A phenylalanine stands out on this face of Protein GrpE from the Patescibacteria group, at one end of a largely helical surface of alanines and leucines bordered by basic residues.

The target sequence is: MDENEDISIEEDGLEEKAMSEEELDSAESRVGAKADKLKNELATVKRERQEYMDGWQRAKADYVNSLKRFEEDKARAKEQGLVKALSALLPAYDTLERARAHGEIPESFEGIAKQFETAFTSLGITQIGEAGESFDPVRHEALGTDPTDDQKKDDTVSSILEKGYAVGESVLRPARVRVFQFEV

The starting design, a 70-residue minibinder, is: SDEAFMRLHNELKEHLEQAQRKVEGELAKARRQAAANGNDDPFDQELIALIQQILRFLASAQRDNEALVQ

In silico complex, binder last:
């Protein structure tokens, strides 16, 4: 609701006088033309306001979607930093496990190995790779297949070539395995 | 043998030192990200605390490994 002039002229006039019928008809036509013009201007302003509102709503939605994407990227980056820090522990532990496998780990190094295992438990690190478990390409790397005549063993881990590790759902290192393949 | 013992000690020492450097790098990254977020995001502070826990563990393992060859 805005402009207008029905106001007209207010006061206008310096004088008011009786008008002829012809003057009244002309004045009435001019008032009608002004009213139509103001009506059109109001419709234009309302349309422009709606266009701004629509544009603002689209920009707001784009901004909200961008904020959501930014928060997801930030969370992913933090998880990657933790995974990298935890993965950095694995070569030291591999050294101790290799010595255990040869049966020649001195008793003094067993204390350090147990410190690692305690820390892994506290940090939520678990081993990947157990014979008989279902093959999962996220957690396992298949390096070969072994035939089986037991259909129930198809696509299960046959043997562990190298252990993997995970923390929660994040894989620090996949297990390298051989997988059973059913043969008729 | 004394040779096998020293080989194990030196290999473990090298891997522990490499782990320390990598984890220190991740700590620095986490601190930069936390500062960029205004240092008031609880998730940032929890990550920093976890990485600091890993560094304390590595320091303890390094000391124990060095103690073996006094």
């Amino acid at each position: 609701m805005d402009e207008n002039e029905d106001i007209s002229i207010e006061e206008d006039g310096l004088e008011e006088k009786a008008m002829s019928e012809e003057e009244l008809d002309s004045a009435e036509s001019r008032v009608g033309a002004k009213a139509d013009k103001l009506k059109n201007e109001l419709a234009t302003v309302k349309r422009e306001r709606q266009e701004y509102m629509d544009g603002w709503q689209r920009a707001k939605a784009d901004y909200v979607n961008s904020l959501k994407r930014f928060e997801e990227d930030k969370a992913r980056a933090k998880e990657q930093g933790l995974v990298k820090a935890l993965s950095a522990l694995l070569p030291a532990y591999d050294t101790l496990e290799r010595a255990r496998a040869h049966g020649e780990i001195p008793e003094s190094f067993e204390g350090i190995a147990k410190q690692f295992e305690t820390a892994f438990t506290s940090l939520g690190i678990t081993q990947i790779g157990e014979a008989g478990e279902s093959f999962d390409p996220v957690r396992h790397e298949a390096l070969g297949t072994d035939p089986t005549d037991d259909q129930k063993k198809d696509d299960t881990v046959s043997s562990i070539l190298e252990k993997g590790y995970a923390v929660g759902e994040s894989v620090l290192r996949p297990a390298r395995v051989r997988v059973f393949q059913f043969e008729v | 043998s004394d040779e096998a013992f020293m080989r194990l000690h030196n290999e473990l020492k090298e891997h522990l030192e490499q782990a320390q450097r990598k984890v220190e790098g991740e700590l620095a990254k986490a601190r930069r990200q936390a500062a960029a977020n205004g240092n008031d995001d609880p998730f940032d502070q929890e990550l920093i605390a976890l990485i600091q826990q890993i560094l304390r563990f590595l320091a303890s393992a390094q000391r124990d490994n060095e103690a073996l060859v006094q």

That phenylalanine, target F109, meets F5, L8 and L12 of the binder's first helix and L68 of its second. The first helix continues past target A92, A88 and K84, while the second covers target L82, L89, I112 and F116. All structures and outcomes here are computed, and none has been confirmed by experiment. Each variant is built on the best design so far, called the baseline, and compared with it.

The predicted interaction between the target and the H9M variant suffers. Binder H9, in the first helix, only grazes target F109, and methionine might seem a reasonable neighbour for an aromatic ring. The variant cannot be placed reliably on the target, however, so its contacts offer no explanation. H9 stays.

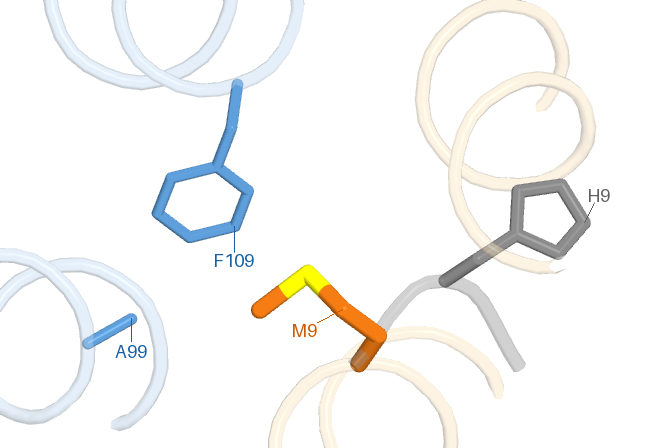
H9M near target A99 and F109, with the old side chain in gray, the new one in orange and target residues in blue. These views use one predicted model apiece and draw its polar contacts as dashes; only those that persist from model to model count as bonds in the text.

Compared with the baseline, the binder carrying Q33R/F43L/D64S shows a gain in predicted affinity. In the first helix, R33 brushes target A77, where Q33 had no steady partner. In the second, L43 remains as marginal to target K78 as F43 was, and S64 keeps the aspartate's contact with target I112 and hydrogen bond to Q115. Removing a charge beside an isoleucine may help, but no single change can be credited. All three enter the baseline.

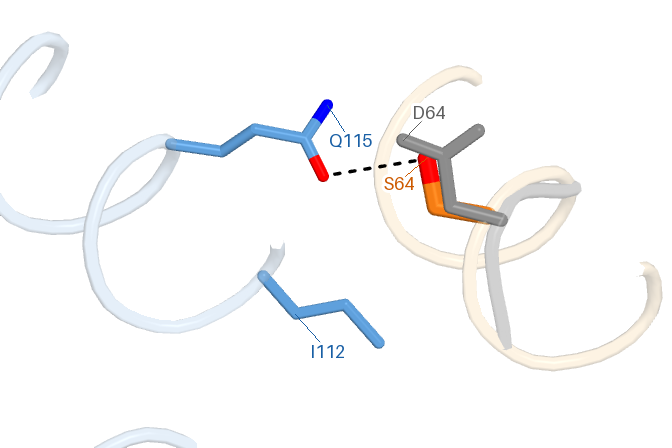
D64S beside target I112 and Q115.

After L8M/N37R/L58F, the binder is expected to hold the target more loosely than the baseline does. Beforehand, binder L8 rests against target A99 and F109, N37 skims target F70 and K74, and L58 meets target L89. Replacing two interface leucines could disturb their fit, but the variant has no dependable modelled arrangement and the cause remains open. The changes are dropped.

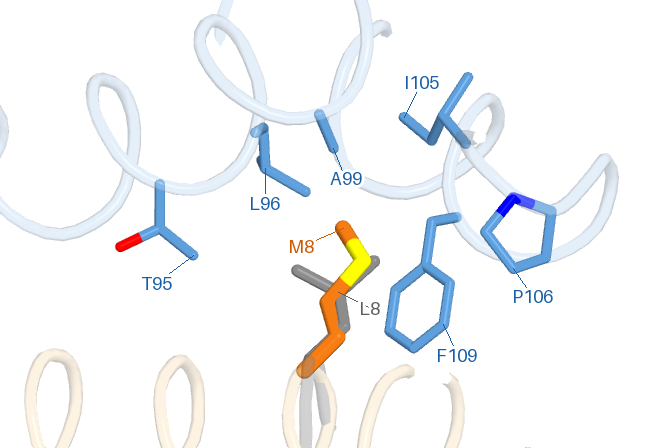
L8M among target T95, L96, A99, I105, P106 and F109.

Against the target, the F57I variant is predicted to perform far better than the baseline. F57, in the middle of the second helix, contacts target L89, Q115, F116 and A119. Isoleucine retains only A119, while binder A61, a turn away, now reaches target F116. The bulky ring may have propped the helices apart, so that a smaller hydrophobic side chain allows a closer fit despite touching less itself. F57I is carried forward.

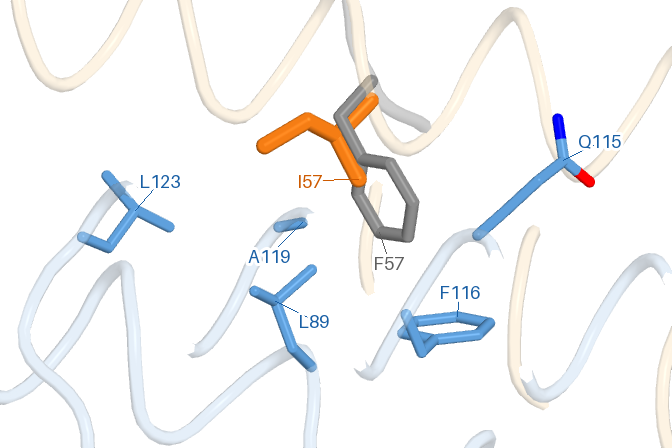
F57I with target L89, Q115, F116, A119 and L123.

With I54N in place, the variant is expected to match the baseline as a binder. In the second helix, I54 lies against target A85, L86 and L89. Asparagine keeps L89 and forms a hydrogen bond to the backbone of A85, while binder Q53 and I57 settle against target L123. These gains plausibly offset the lost hydrophobic contact. The baseline keeps I54.

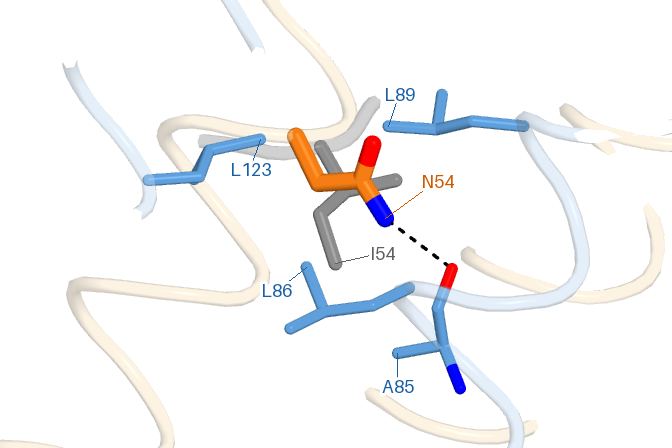
I54N with target A85, L86, L89 and L123.

The modelled interaction between the target and the E26L variant suffers badly. Either side chain at this first-helix position lies against target K84 and A85, although binder R33 loses its contact with target A77. Charge is a likely explanation: glutamate complements target K84 and may ease its repulsion of nearby binder K29, which leucine cannot do. E26 is retained.

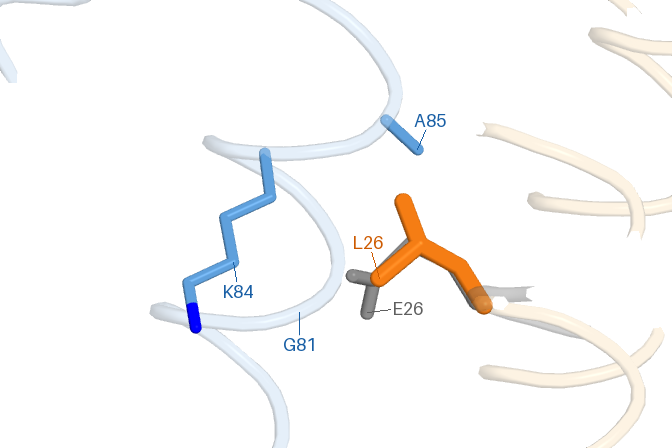
E26L beside target G81, K84 and A85.

Relative to the baseline, the binder carrying H15S gains computed affinity. The histidine, in the first helix, leans on target P91 and A92. Serine gives up P91, keeps A92 and forms a hydrogen bond to target T95, and farther away binder I57 picks up target L123. A short hydroxyl side chain appears to suit this spot, pairing with the threonine while demanding little room. H15S joins the baseline.

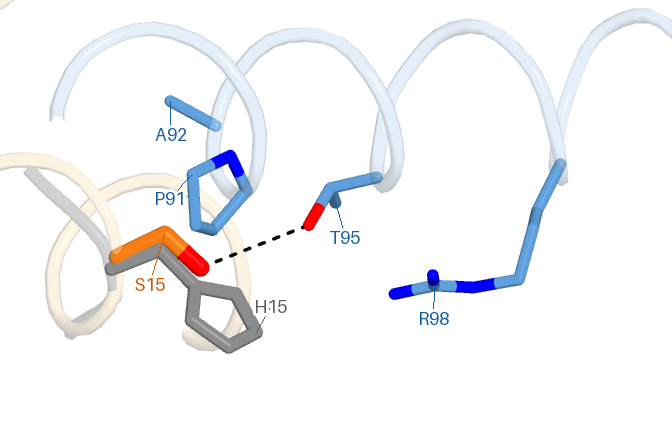
H15S with target P91, A92, T95 and R98.

After S64A, the binder is predicted to hold on about as tightly as the baseline. Alanine preserves the contact with target I112 but has no hydroxyl for target Q115, and binder I57 slips off target L123. The hydrogen bond from position 64 therefore seems dispensable, perhaps because binder S60 also engages Q115. The serine remains.

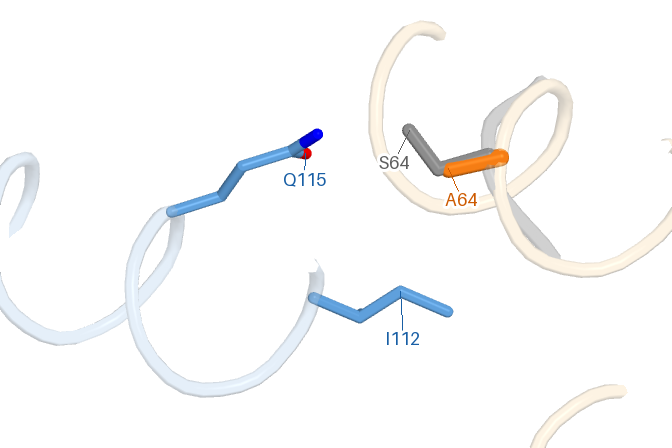
S64A next to target I112 and Q115.

The L43N variant performs on par with the baseline in the prediction. Leucine and asparagine alike make only glancing contact with target K78 from the start of the second helix, suggesting that polarity matters little at this edge. The change is not adopted.

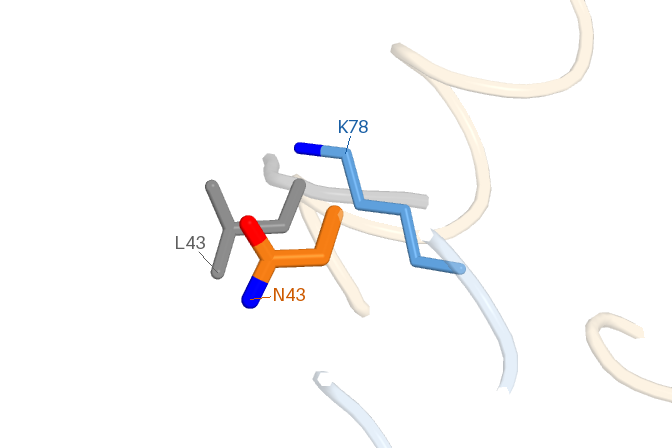
L43N near target K78.

If L12T/R33Y/L47E is introduced, the baseline is expected to be by far the better binder. Binder L12 nestles among target A92, L96, F109 and I112, whereas threonine only skims T95, L96 and F109. Position 33 trades target A77 for K74, and position 47 keeps target K78 but loses L82. Underfilling the hydrophobic pocket around L12 is a plausible cause, though the changes are not separated here. None is kept.

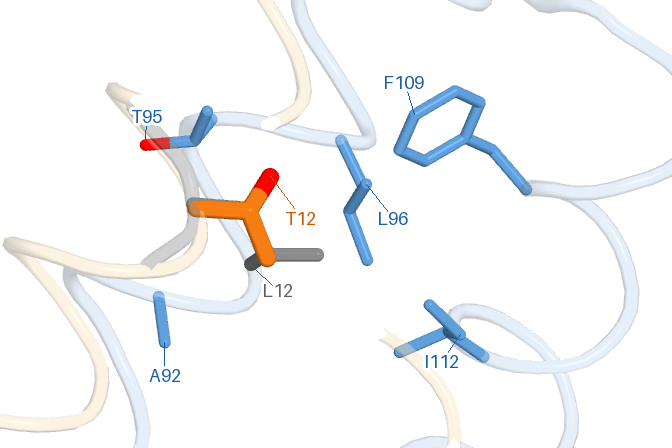
L12T among target A92, T95, L96, F109 and I112.

The predicted interaction between the target and the F5H/E11I/Q53K variant is essentially unaffected. Histidine takes over the phenylalanine's contacts with target P106 and F109. I11 still touches target T95 but forfeits the salt bridge to target R98, and binder S15 loses its hydrogen bond to T95. K53 turns faint contacts into a hydrogen bond with target S122 and packing against L123. Gains and losses may cancel, or each may be small. The baseline stands.

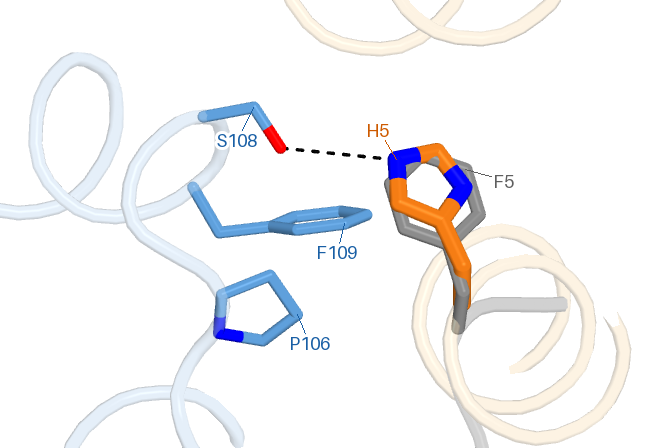
F5H beside target P106, S108 and F109.

Compared with the baseline, the binder carrying L12A shows a large loss of predicted affinity. Alanine abandons target A92, L96, F109 and I112, leaving only a slight touch on T95. This change isolates position 12 and supports the inference that the pocket needs a sizeable hydrophobic side chain, which neither alanine nor threonine supplies. L12 stays.

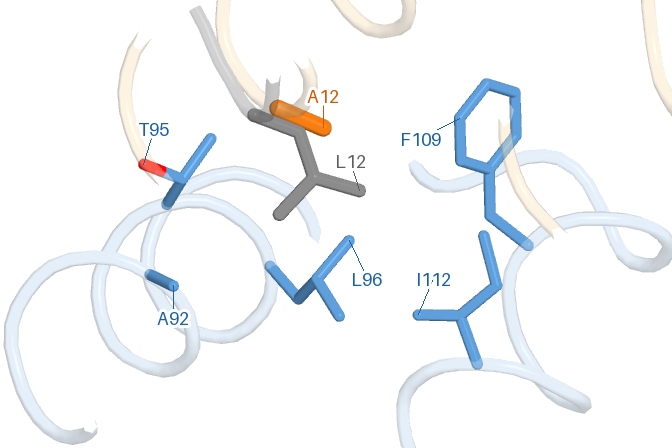
L12A with target A92, T95, L96, F109 and I112.

After L16V/N37I/L47E, the binder's modelled grip is about as tight as the baseline's. The shorter V16 loses target F116 and scarcely reaches A92, I37 meets target K74 more fully than asparagine did, and E47 keeps both target K78 and L82. New contacts may compensate: binder V23 with target A85, binder I51 with target L82, and a salt bridge from binder D44 to target K74. L47E is thus tolerated in this company, but the set is not carried forward.

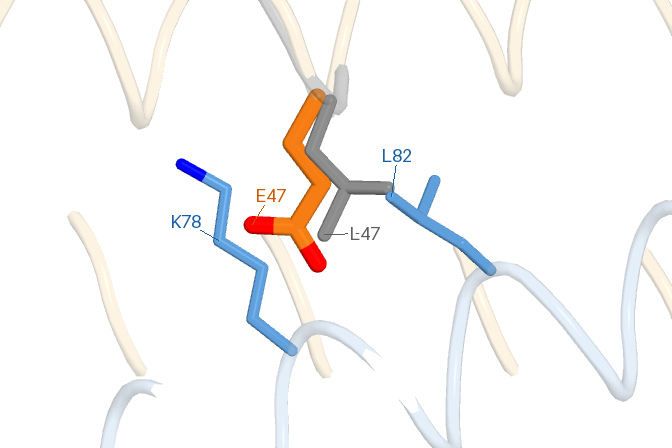
L47E beside target K78 and L82.

Against the target, the E11R variant is predicted to perform far worse than the baseline. Binder E11 lies against target T95 and forms a salt bridge with R98, whereas arginine loses the bridge and hardly reaches T95. Since the variant containing E11I also lacks the bridge at no net cost, the likelier problem is a positive charge facing target R98. The glutamate is kept.

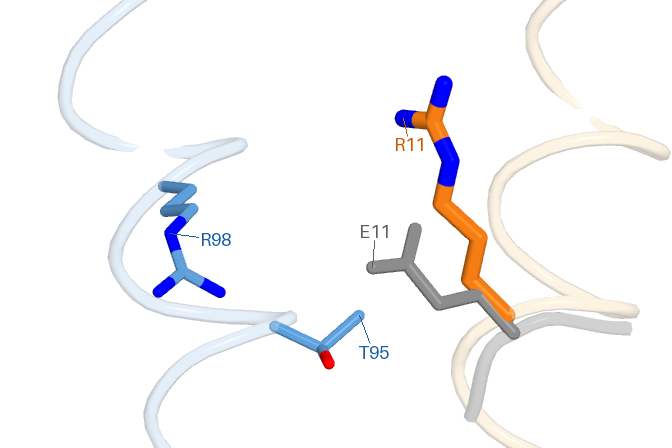
E11R near target T95 and R98.

With A61L in place, the variant is expected to equal the baseline as a binder. In the second helix, alanine touches target F116, and leucine extends to Q115 as well. Binder L47 also gains target G81, and binder L68 gains target I112. There seems to be room for the larger side chain, yet the added contact brings no predicted advantage, and A61 remains.

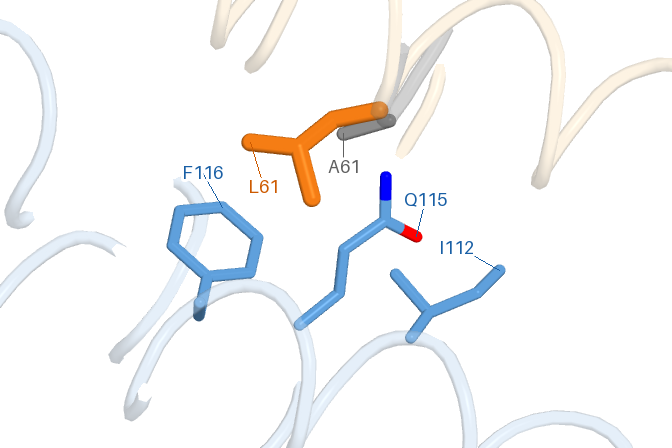
A61L with target I112, Q115 and F116.

The computed interaction between the target and the L8F variant is about the same as for the baseline. Phenylalanine keeps the leucine's contacts with target A99 and F109 and adds R98, H102 and I105. Binder D41 and L47 gain target K74 and G81, respectively, while binder H9 loses F109. The contacts do not explain why this wider footprint fails to help. L8 is retained.

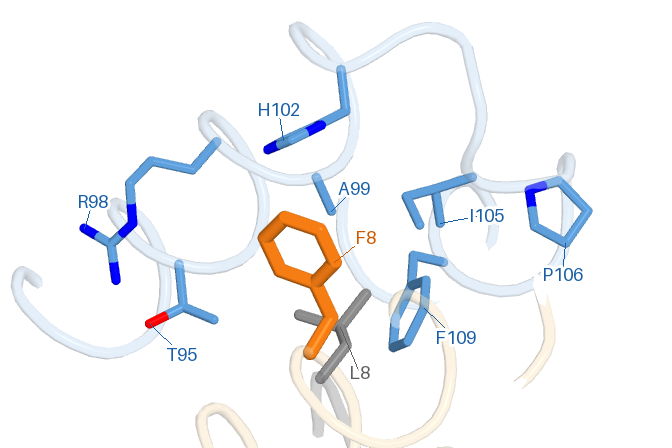
L8F among target R98, A99, H102, I105 and F109.

The best design overall carries H15S/Q33R/F43L/F57I/D64S. It is predicted to bind far better than the starting design, and its interface is modelled with confidence.

Its sequence is: SDEAFMRLHNELKESLEQAQRKVEGELAKARRRAAANGNDDPLDQELIALIQQILRILASAQRSNEALVQ

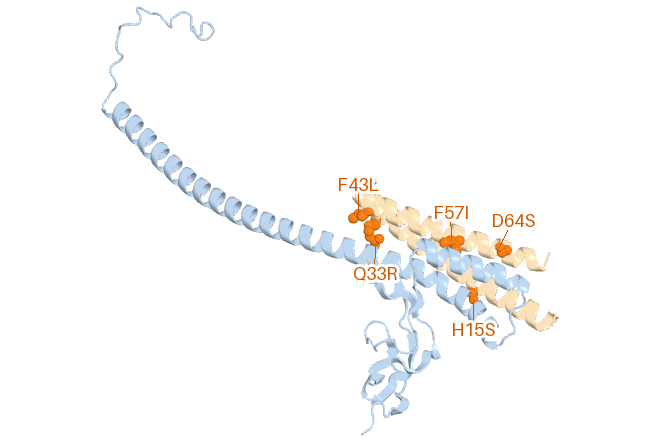
The final complex, with the target in pale blue, the binder in pale orange and side chains that differ from the start as orange spheres.

The predictions favor a binder that lays two helices along the target's hydrophobic surface, with side chains sized to the available space. On the first helix, position 12 needs a leucine-like residue to fill the pocket formed by target A92, L96, F109 and I112, flanked by the contacts of binder F5, L8 and L16. Position 15 does better with a small serine that can bond to target T95. On the second helix, position 57 strongly prefers isoleucine to phenylalanine against target A119 and L123, within a hydrophobic strip that includes binder L47, L50, I54 and L58. At the borders, the predictions favor glutamates at positions 11 and 26, opposite target R98 and K84.

The changes to avoid are a small residue at binder position 12, a positive charge at 11, leucine in place of the acid at 26 and, for unclear reasons, methionine at 9. Binder positions 8, 43, 54, 61 and 64 each tolerate the one substitution tested alone there, and added contact does not by itself raise the predicted affinity.